Side chains at the interface of a minibinder and a PIN domain protein

The starting design is a 78-residue minibinder that rests two helices against a PIN domain-containing protein from Micromonosporaceae.

Target sequence: MSRPYWVLDTGALMAYAHGVEAVGEVLVAVADAERTVALPSICLIEAYCLLDPSEHELLRMLRRNPAVHTVTPALDLDRDDEAPTIGSMARHTGRLGAGHAAWVALVNQSAVVTSRPDQFTKVLGEGWEILEV

Starting binder sequence: VERLNKQVLRLIRVQAKLFVAGARHRAELERLARTGDPEEAQRRYDAAHPIFLRRFRELWDQIVAANERYERAKRAAQ

Here is the predicted structure of the unmutated complex.
């Protein structure tokens, strides 16, 4: 499986659910590059919390797209435990979902698609590829 | 195997482009509502939105079916 092309944070998922053109353009670019998209599971949970239930349908369809992969944190104390690292990044980004998105982006060396670039600049570095939606 | 994968990617691309077209149409209707005729904007939205959702779901079904064919062929080639 190829590495994710872009990471969608909570704000990007909200934008997708609301039909915002900029997120659609990102998905066209991913398809043109024949790459994939990562959905950090904590961002997904946050988006469902913030969306009205009537707005959930597009997210449900997005999650079933074969080029779109939901990424869950490894939470196995004996084998692989990402909880401390995600918690540490969330302390710096100010939001738990943003912390998970930053970690997924770092591990995969992936750009972040976000409505809040300021949350990511100090954690990932000013040179990190960030696309505002 | 490669031909089937290209079909999946083509359908994904079509669906992403449909999303963009829908978003652009929605933005146009929001502008009409703000600058002129909110009743007409609402009528056009009500007419278009169910068609968009149906087309979007149909593309989803096609993508799922195409991906299942691709995955089956990939396993058979192992």
């Amino acid at each position: 499986m190829s590495r994710p092309y872009w990471v969608l944070d909570t704000g990007a998922l909200m934008a997708y659910a609301h039909g915002v053109e900029a997120v659609g353009e990102v998905l066209v670019a991913v398809a043109d590059a024949e790459r994939t998209v990562a959905l950090p599971s904590i961002c997904l949970i946050e988006a469902y919390c913030l969306l009205d239930p009537s707005e959930h349908e597009l997210l449900r369809m997005l999650r079933r797209n074969p080029a779109v992969h939901t990424v869950t944190p490894a939470l196995d104390l004996d084998r692989d435990d990402e909880a401390p690292t995600i918690g540490s990044m969330a302390r710096h980004t100010g939001r738990l979902g943003a912390g998970h998105a930053a970690w997924v982006a770092l591990v995969n060396q992936s750009a972040v698609v976000t409505s809040r670039p300021d949350q990511f600049t100090k954690v990932l570095g000013e040179g990190w590829e960030i696309l505002e939606v | 195997v490669e031909r089937l994968n290209k079909q999946v990617l083509r359908l994904i691309r079509v669906q992403a482009k449909l999303f963009v077209a829908g978003a652009r149409h929605r933005a146009e209707l929001e502008r009409l509502a703000r600058t002129g005729d909110p009743e007409e904007a609402q009528r056009r939205y009500d007419a278009a939105h169910p068609i968009f959702l149906r087309r979007f779901r149909e593309l989803w079904d096609q993508i799922v079916a195409a991906n299942e064919r691709y995955e089956r062929a990939k396993r058979a080639a192992q």

The binder's first helix lies along the target from Y16 to E34, a stretch that mixes acidic and nonpolar residues. Its second helix covers the target from E57 to the loop residue P66. All structures and binding changes here come from a model's predictions of each variant's interface, not from measurement. Each step alters the parent sequence, meaning the best design so far.

Step 1. Does predicted binding rise after F19→Y?

Prediction: Yes, it rises. This first-helix ring still sits against target Y16, G19 and G24, and now hydrogen bonds to the backbone of target Y16, G19 and V20. The added hydroxyl probably anchors the ring without sacrificing packing. Y19 joins the parent sequence.

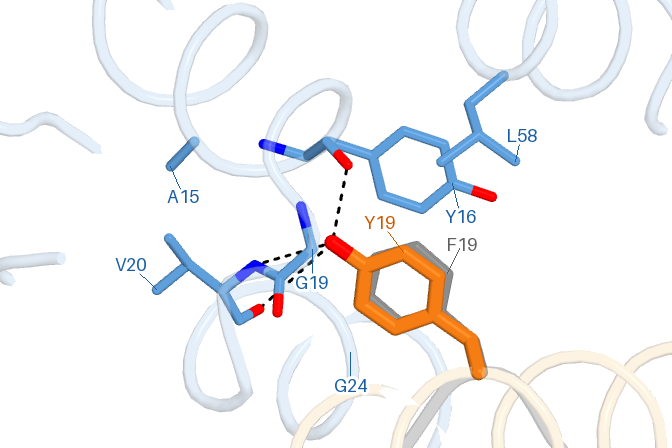
F19→Y, with the old side chain in gray, the new one in orange, and target residues including Y16, G19, V20 and G24 in blue. Dashes in these pictures mark polar contacts in a single prediction; the text counts only contacts that most of the models share.

Step 2. Does the R13→Y variant show enhanced predicted affinity over the parent sequence?

Prediction: No, it is comparable. On the first helix, arginine touches target A31 and forms a salt bridge with D32. Tyrosine lies against both, and binder K17 and Y19 gain contact with target V28 and V23, respectively. Extra packing may offset the lost charge pair. R13 stays.

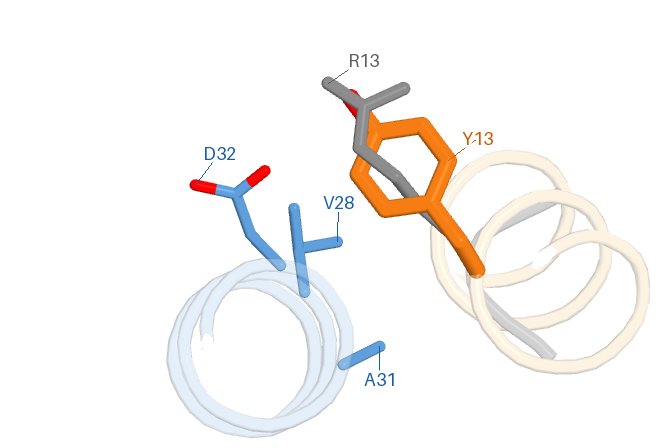
R13→Y beside target V28, A31 and D32.

Step 3. Is the I63→Y variant expected to lose affinity for the target?

Prediction: Yes, a great deal. Isoleucine on the second helix rests against target P66. The tyrosine variant cannot be placed reliably on the target, so its contacts are unknown, though the ring may be too bulky here. I63 stays.

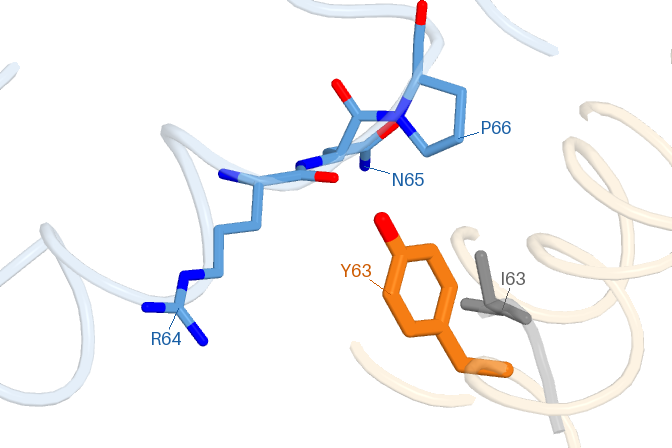
I63→Y, laid onto the parent's pose, near target R64, N65 and P66.

Step 4. Does modelled binding rise after L9→Y/K17→R?

Prediction: Yes, it rises sharply. Both positions are on the first helix. Where leucine meets only target E34, tyrosine also reaches A31, R35 and A67 and hydrogen bonds to the R35 backbone. Lysine just grazes target V28, whereas arginine settles against it and pairs with D32. Either mutation could contribute, and both are carried forward.

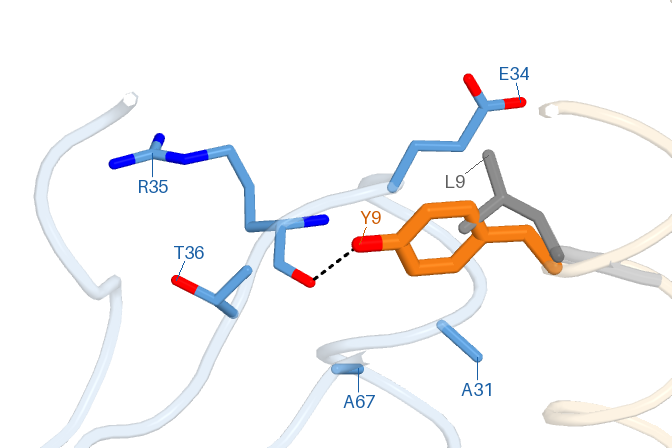
L9→Y among target A31, E34, R35 and A67.

Step 5. Does Y9→D enhance computed affinity over the parent sequence?

Prediction: No, it is greatly diminished. Aspartate gives up the ring's broad packing and backbone hydrogen bond, and puts a negative charge beside target E34, which likely repels it. The salt bridge from binder R13 to target D32 also disappears. Y9 stays.

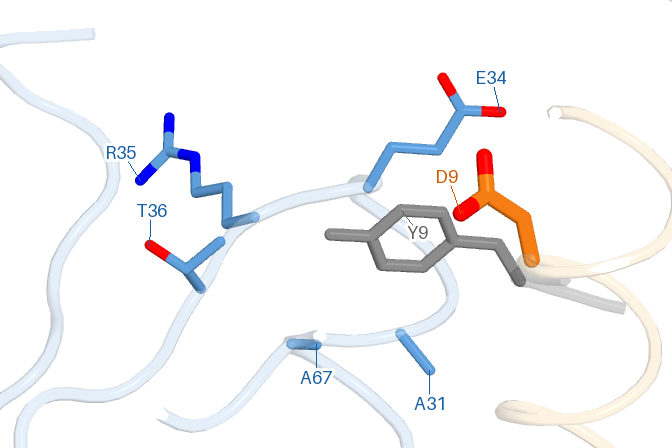
Y9→D near target A31, E34, R35 and A67.

Step 6. Does the V8→I variant lose predicted affinity?

Prediction: No, affinity is preserved. Valine and isoleucine both reach from the first helix to target P66, and their similar branched, nonpolar shapes seem to serve equally well. Binder I12 shifts from target P66 to N65. With no clear gain, V8 stays.

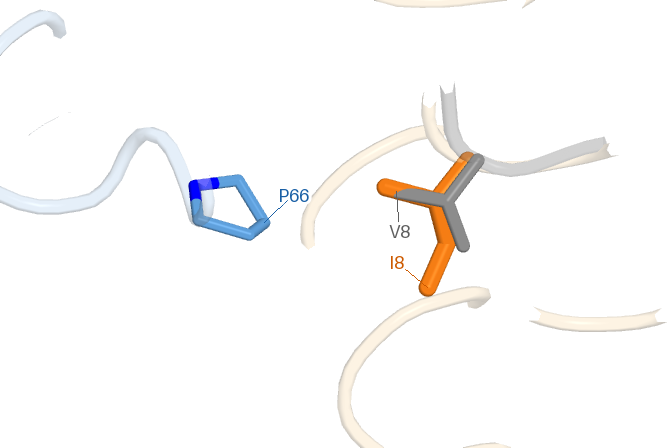
V8→I beside target P66.

Step 7. Is binding expected to rise after K6→M/F56→Y?

Prediction: No, it falls. Methionine on the first helix cannot keep lysine's salt bridge to target E34. On the second helix, tyrosine retains phenylalanine's contacts with target L58 and M61 and adds a hydrogen bond to Y16. The lost charge pair or a hydroxyl in nonpolar surroundings could be responsible. Neither mutation is kept.

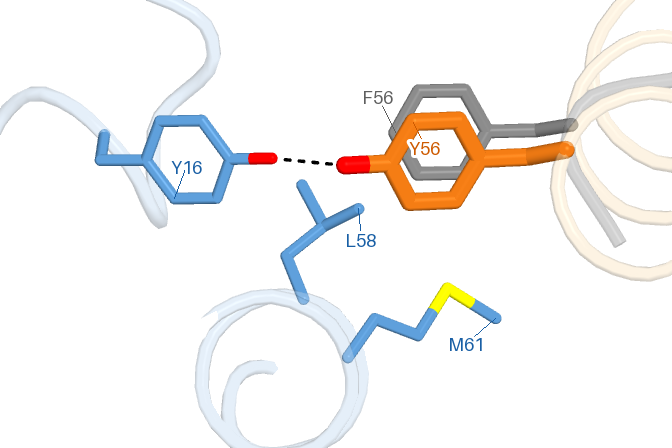
F56→Y with target Y16, L58 and M61.

Step 8. Does the V8→D variant show enhanced modelled affinity?

Prediction: No, it is much diminished. Aspartate loses valine's hold on target P66 and finds no lasting partner, although binder L4 now meets target P66 and A67. A charged group is probably a poor match for the proline's nonpolar ring. The parent sequence stands.

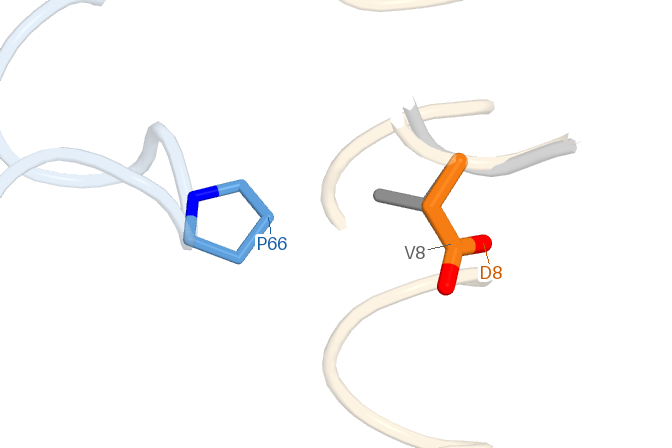
V8→D near target P66.

Step 9. Does K6→N/Y9→R cost the binder predicted affinity?

Prediction: Yes, the loss is large. Asparagine drops the salt bridge to target E34. Arginine touches E34 but lacks tyrosine's contacts with target A31, R35 and A67, including the backbone hydrogen bond. Losing the ring is a plausible cause, given Y9→D, but these two mutations are not separated. Both are set aside.

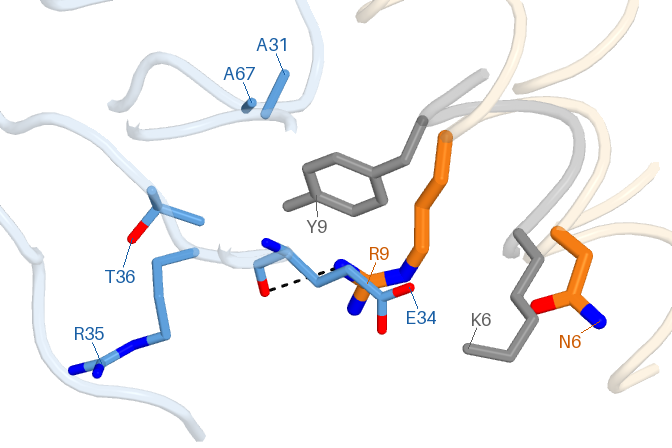
K6→N/Y9→R near target A31, E34, R35 and A67.

Step 10. Does computed binding rise after N67→W?

Prediction: No, it falls. Asparagine and tryptophan both lean on target P66 from the second helix, so the larger side chain gains no new partner. The contacts do not explain the decline. N67 stays.

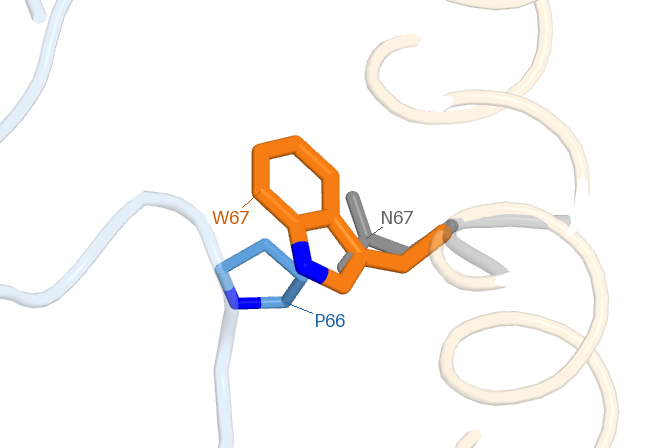
N67→W beside target P66.

Step 11. Is V20→S predicted to enhance affinity over the parent sequence?

Prediction: No, it is sharply diminished. Valine on the first helix fits against target E21, G24 and E25. Serine trades that packing for a hydrogen bond to the G24 backbone, and binder R24 loses its salt bridge to target E25. The surface over this glycine seems to need nonpolar filling. V20 stays.

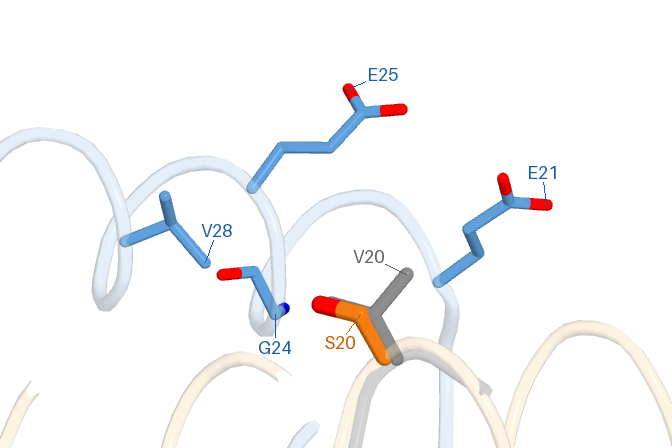
V20→S facing target E21, G24, E25 and V28.

Step 12. Does the I12→L/R13→K variant lose modelled affinity?

Prediction: Yes, affinity is lost. Isoleucine on the first helix presses against target P66, while leucine only brushes A31, N65 and A67. Binder V8 also leaves the proline. Lysine keeps the salt bridge to target D32 and touches V28 in place of A31. Looser packing at P66 may be the cause, though neither mutation is tested alone. Neither is kept.

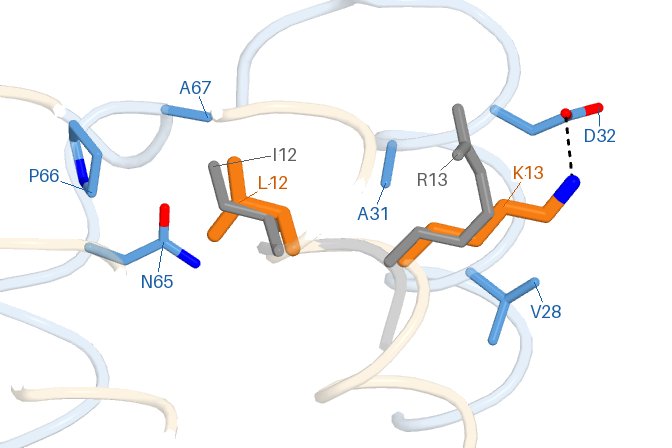
I12→L/R13→K with target V28, A31, D32, N65, P66 and A67.

Step 13. Does predicted binding rise after V8→N?

Prediction: No, it falls steeply. Like aspartate, asparagine fails to maintain valine's contact with target P66. Because it is neutral and isoleucine is tolerated, the problem appears to be polarity rather than charge alone. V8 stays.

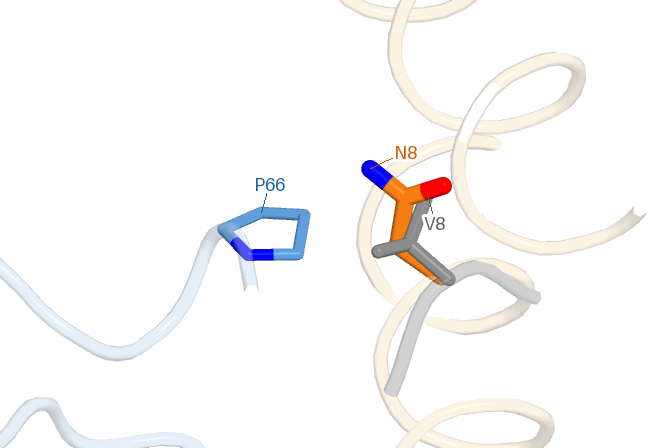
V8→N near target P66.

Step 14. Does the Y9→W variant show enhanced computed affinity?

Prediction: No, it is diminished. Tryptophan covers target A31, E34, R35 and A67 as tyrosine does, but misses the hydrogen bond to the R35 backbone. Binder V8 and V20 also lose contact with target P66 and E21, respectively. This suggests that tyrosine's hydroxyl and shape matter beyond aromatic bulk. Y9 stays.

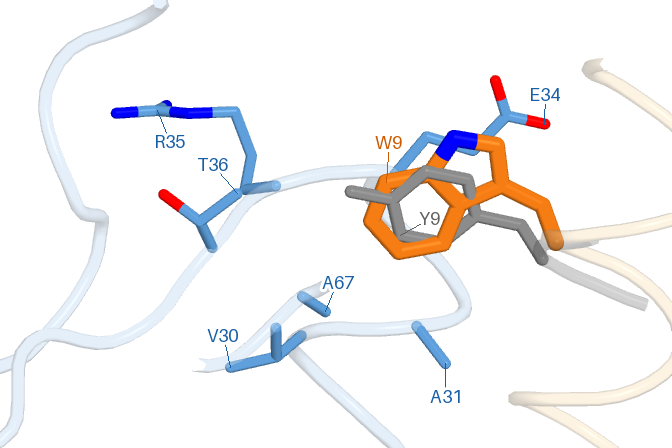
Y9→W among target A31, E34, R35 and A67.

Step 15. Is the R13→E/R57→F variant expected to lose affinity?

Prediction: Yes, affinity is lost. Glutamate replaces the salt bridge to target D32 with a pairing of like charges. On the second helix, phenylalanine keeps the contact with target M61 but forfeits the bridge to target E57. Either change could weaken the match to this acidic surface, and both arginines stay.

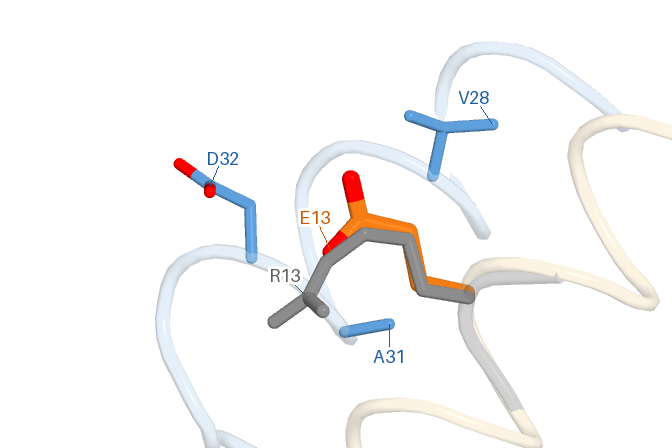
R13→E beside target V28, A31 and D32.

Step 16. Does modelled binding rise after W60→T?

Prediction: Yes, it rises. Tryptophan on the second helix rests on target R64, while threonine touches both M61 and R64. Binder D61 now forms a salt bridge with that arginine, and binder V64 lies against it. The smaller residue may let the helix seat better, outweighing contacts lost from binder V8 to target P66 and from binder R17 to target V28. T60 joins the parent sequence.

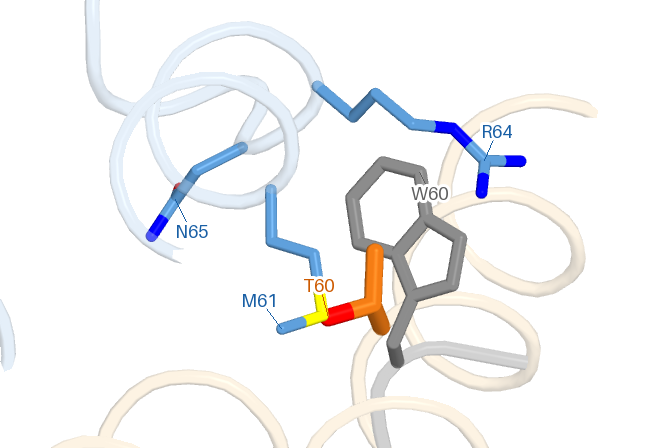
W60→T with target M61, R64 and N65.

Step 17. Does R26→K enhance predicted affinity over the parent sequence?

Prediction: No, it is comparable. Arginine on the first helix only skims target H18 and G19. Lysine hydrogen bonds to the H18 backbone, but a bond at the rim may add little where water competes for it. R26 stays.

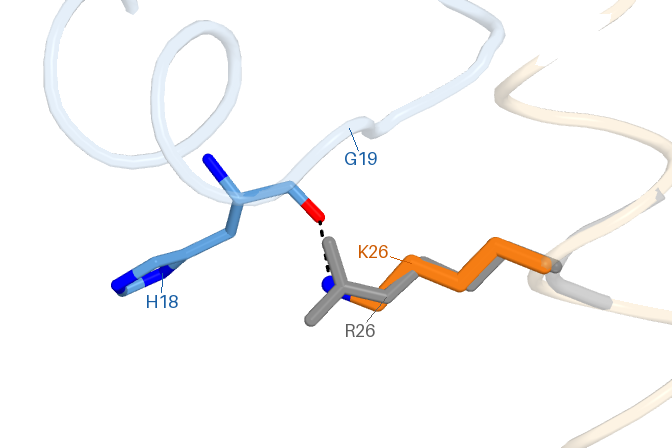
R26→K near target H18 and G19.

Step 18. Does the Q7→R/R13→Y variant lose computed affinity?

Prediction: No, affinity is preserved. Neither residue at first-helix position 7 engages the target consistently. Tyrosine again exchanges the salt bridge for packing, here against target V28, A31 and D32, in what looks like an even trade. The parent sequence stands.

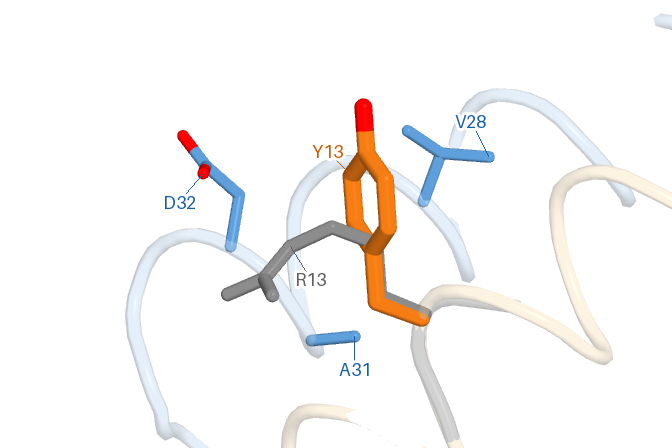
R13→Y facing target V28, A31 and D32.

Step 19. Is binding predicted to rise after V64→E?

Prediction: No, it stays flat. Glutamate on the second helix keeps valine's contact with target R64 and adds a salt bridge. That arginine already pairs with binder D61, so another acid may offer little. V64 stays.

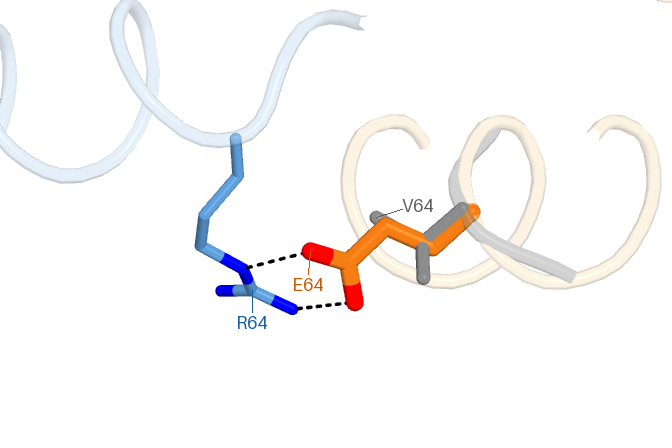
V64→E beside target R64.

The best design overall is the variant from step 16, carrying L9→Y/K17→R/F19→Y/W60→T. Its predicted binding is far better than that of the starting design, and its interface is modelled with confidence.

Final binder sequence: VERLNKQVYRLIRVQARLYVAGARHRAELERLARTGDPEEAQRRYDAAHPIFLRRFRELTDQIVAANERYERAKRAAQ

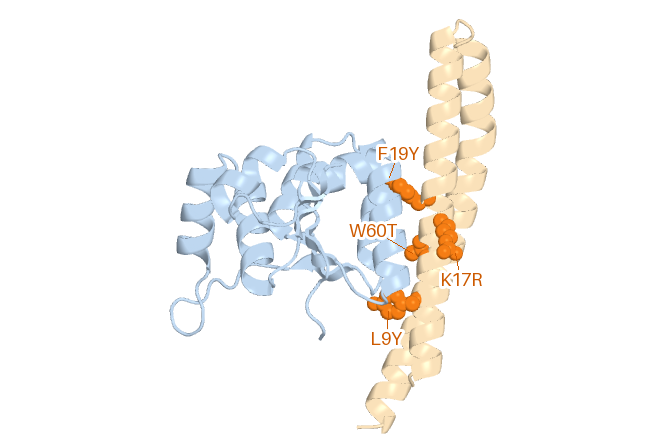
The final complex, with the target in pale blue, the binder in pale orange and the side chains that differ from the start as orange spheres.

What does this target want from a binder? On the first helix, the predictions favor tyrosines at positions 9 and 19, which combine ring packing with hydrogen bonds to the target backbone. They also favor branched, nonpolar side chains: valine at 20 over target G24, and valine or isoleucine at 8 with isoleucines at 12 and 63 around target P66. On the second helix, threonine is preferred to tryptophan at 60, while F56 covers target L58 and M61.

Positive binder residues complement the target's acids, with K6 facing E34, R13 facing D32, R24 facing E21 and E25, and R57 facing E57, although tyrosine does about as well at 13. The evidence for binder positions 6, 12, 17, 56 and 57 comes only from paired mutations, and R24 is never varied.

The predictions weigh against small polar residues at binder positions 8 and 20, aspartate or tryptophan at 9, large rings at 63 and 67, and probably any acid placed against target D32 or E34. An added hydrogen bond or salt bridge is not enough by itself, and the favored designs gain such bonds while keeping or extending the packing around them.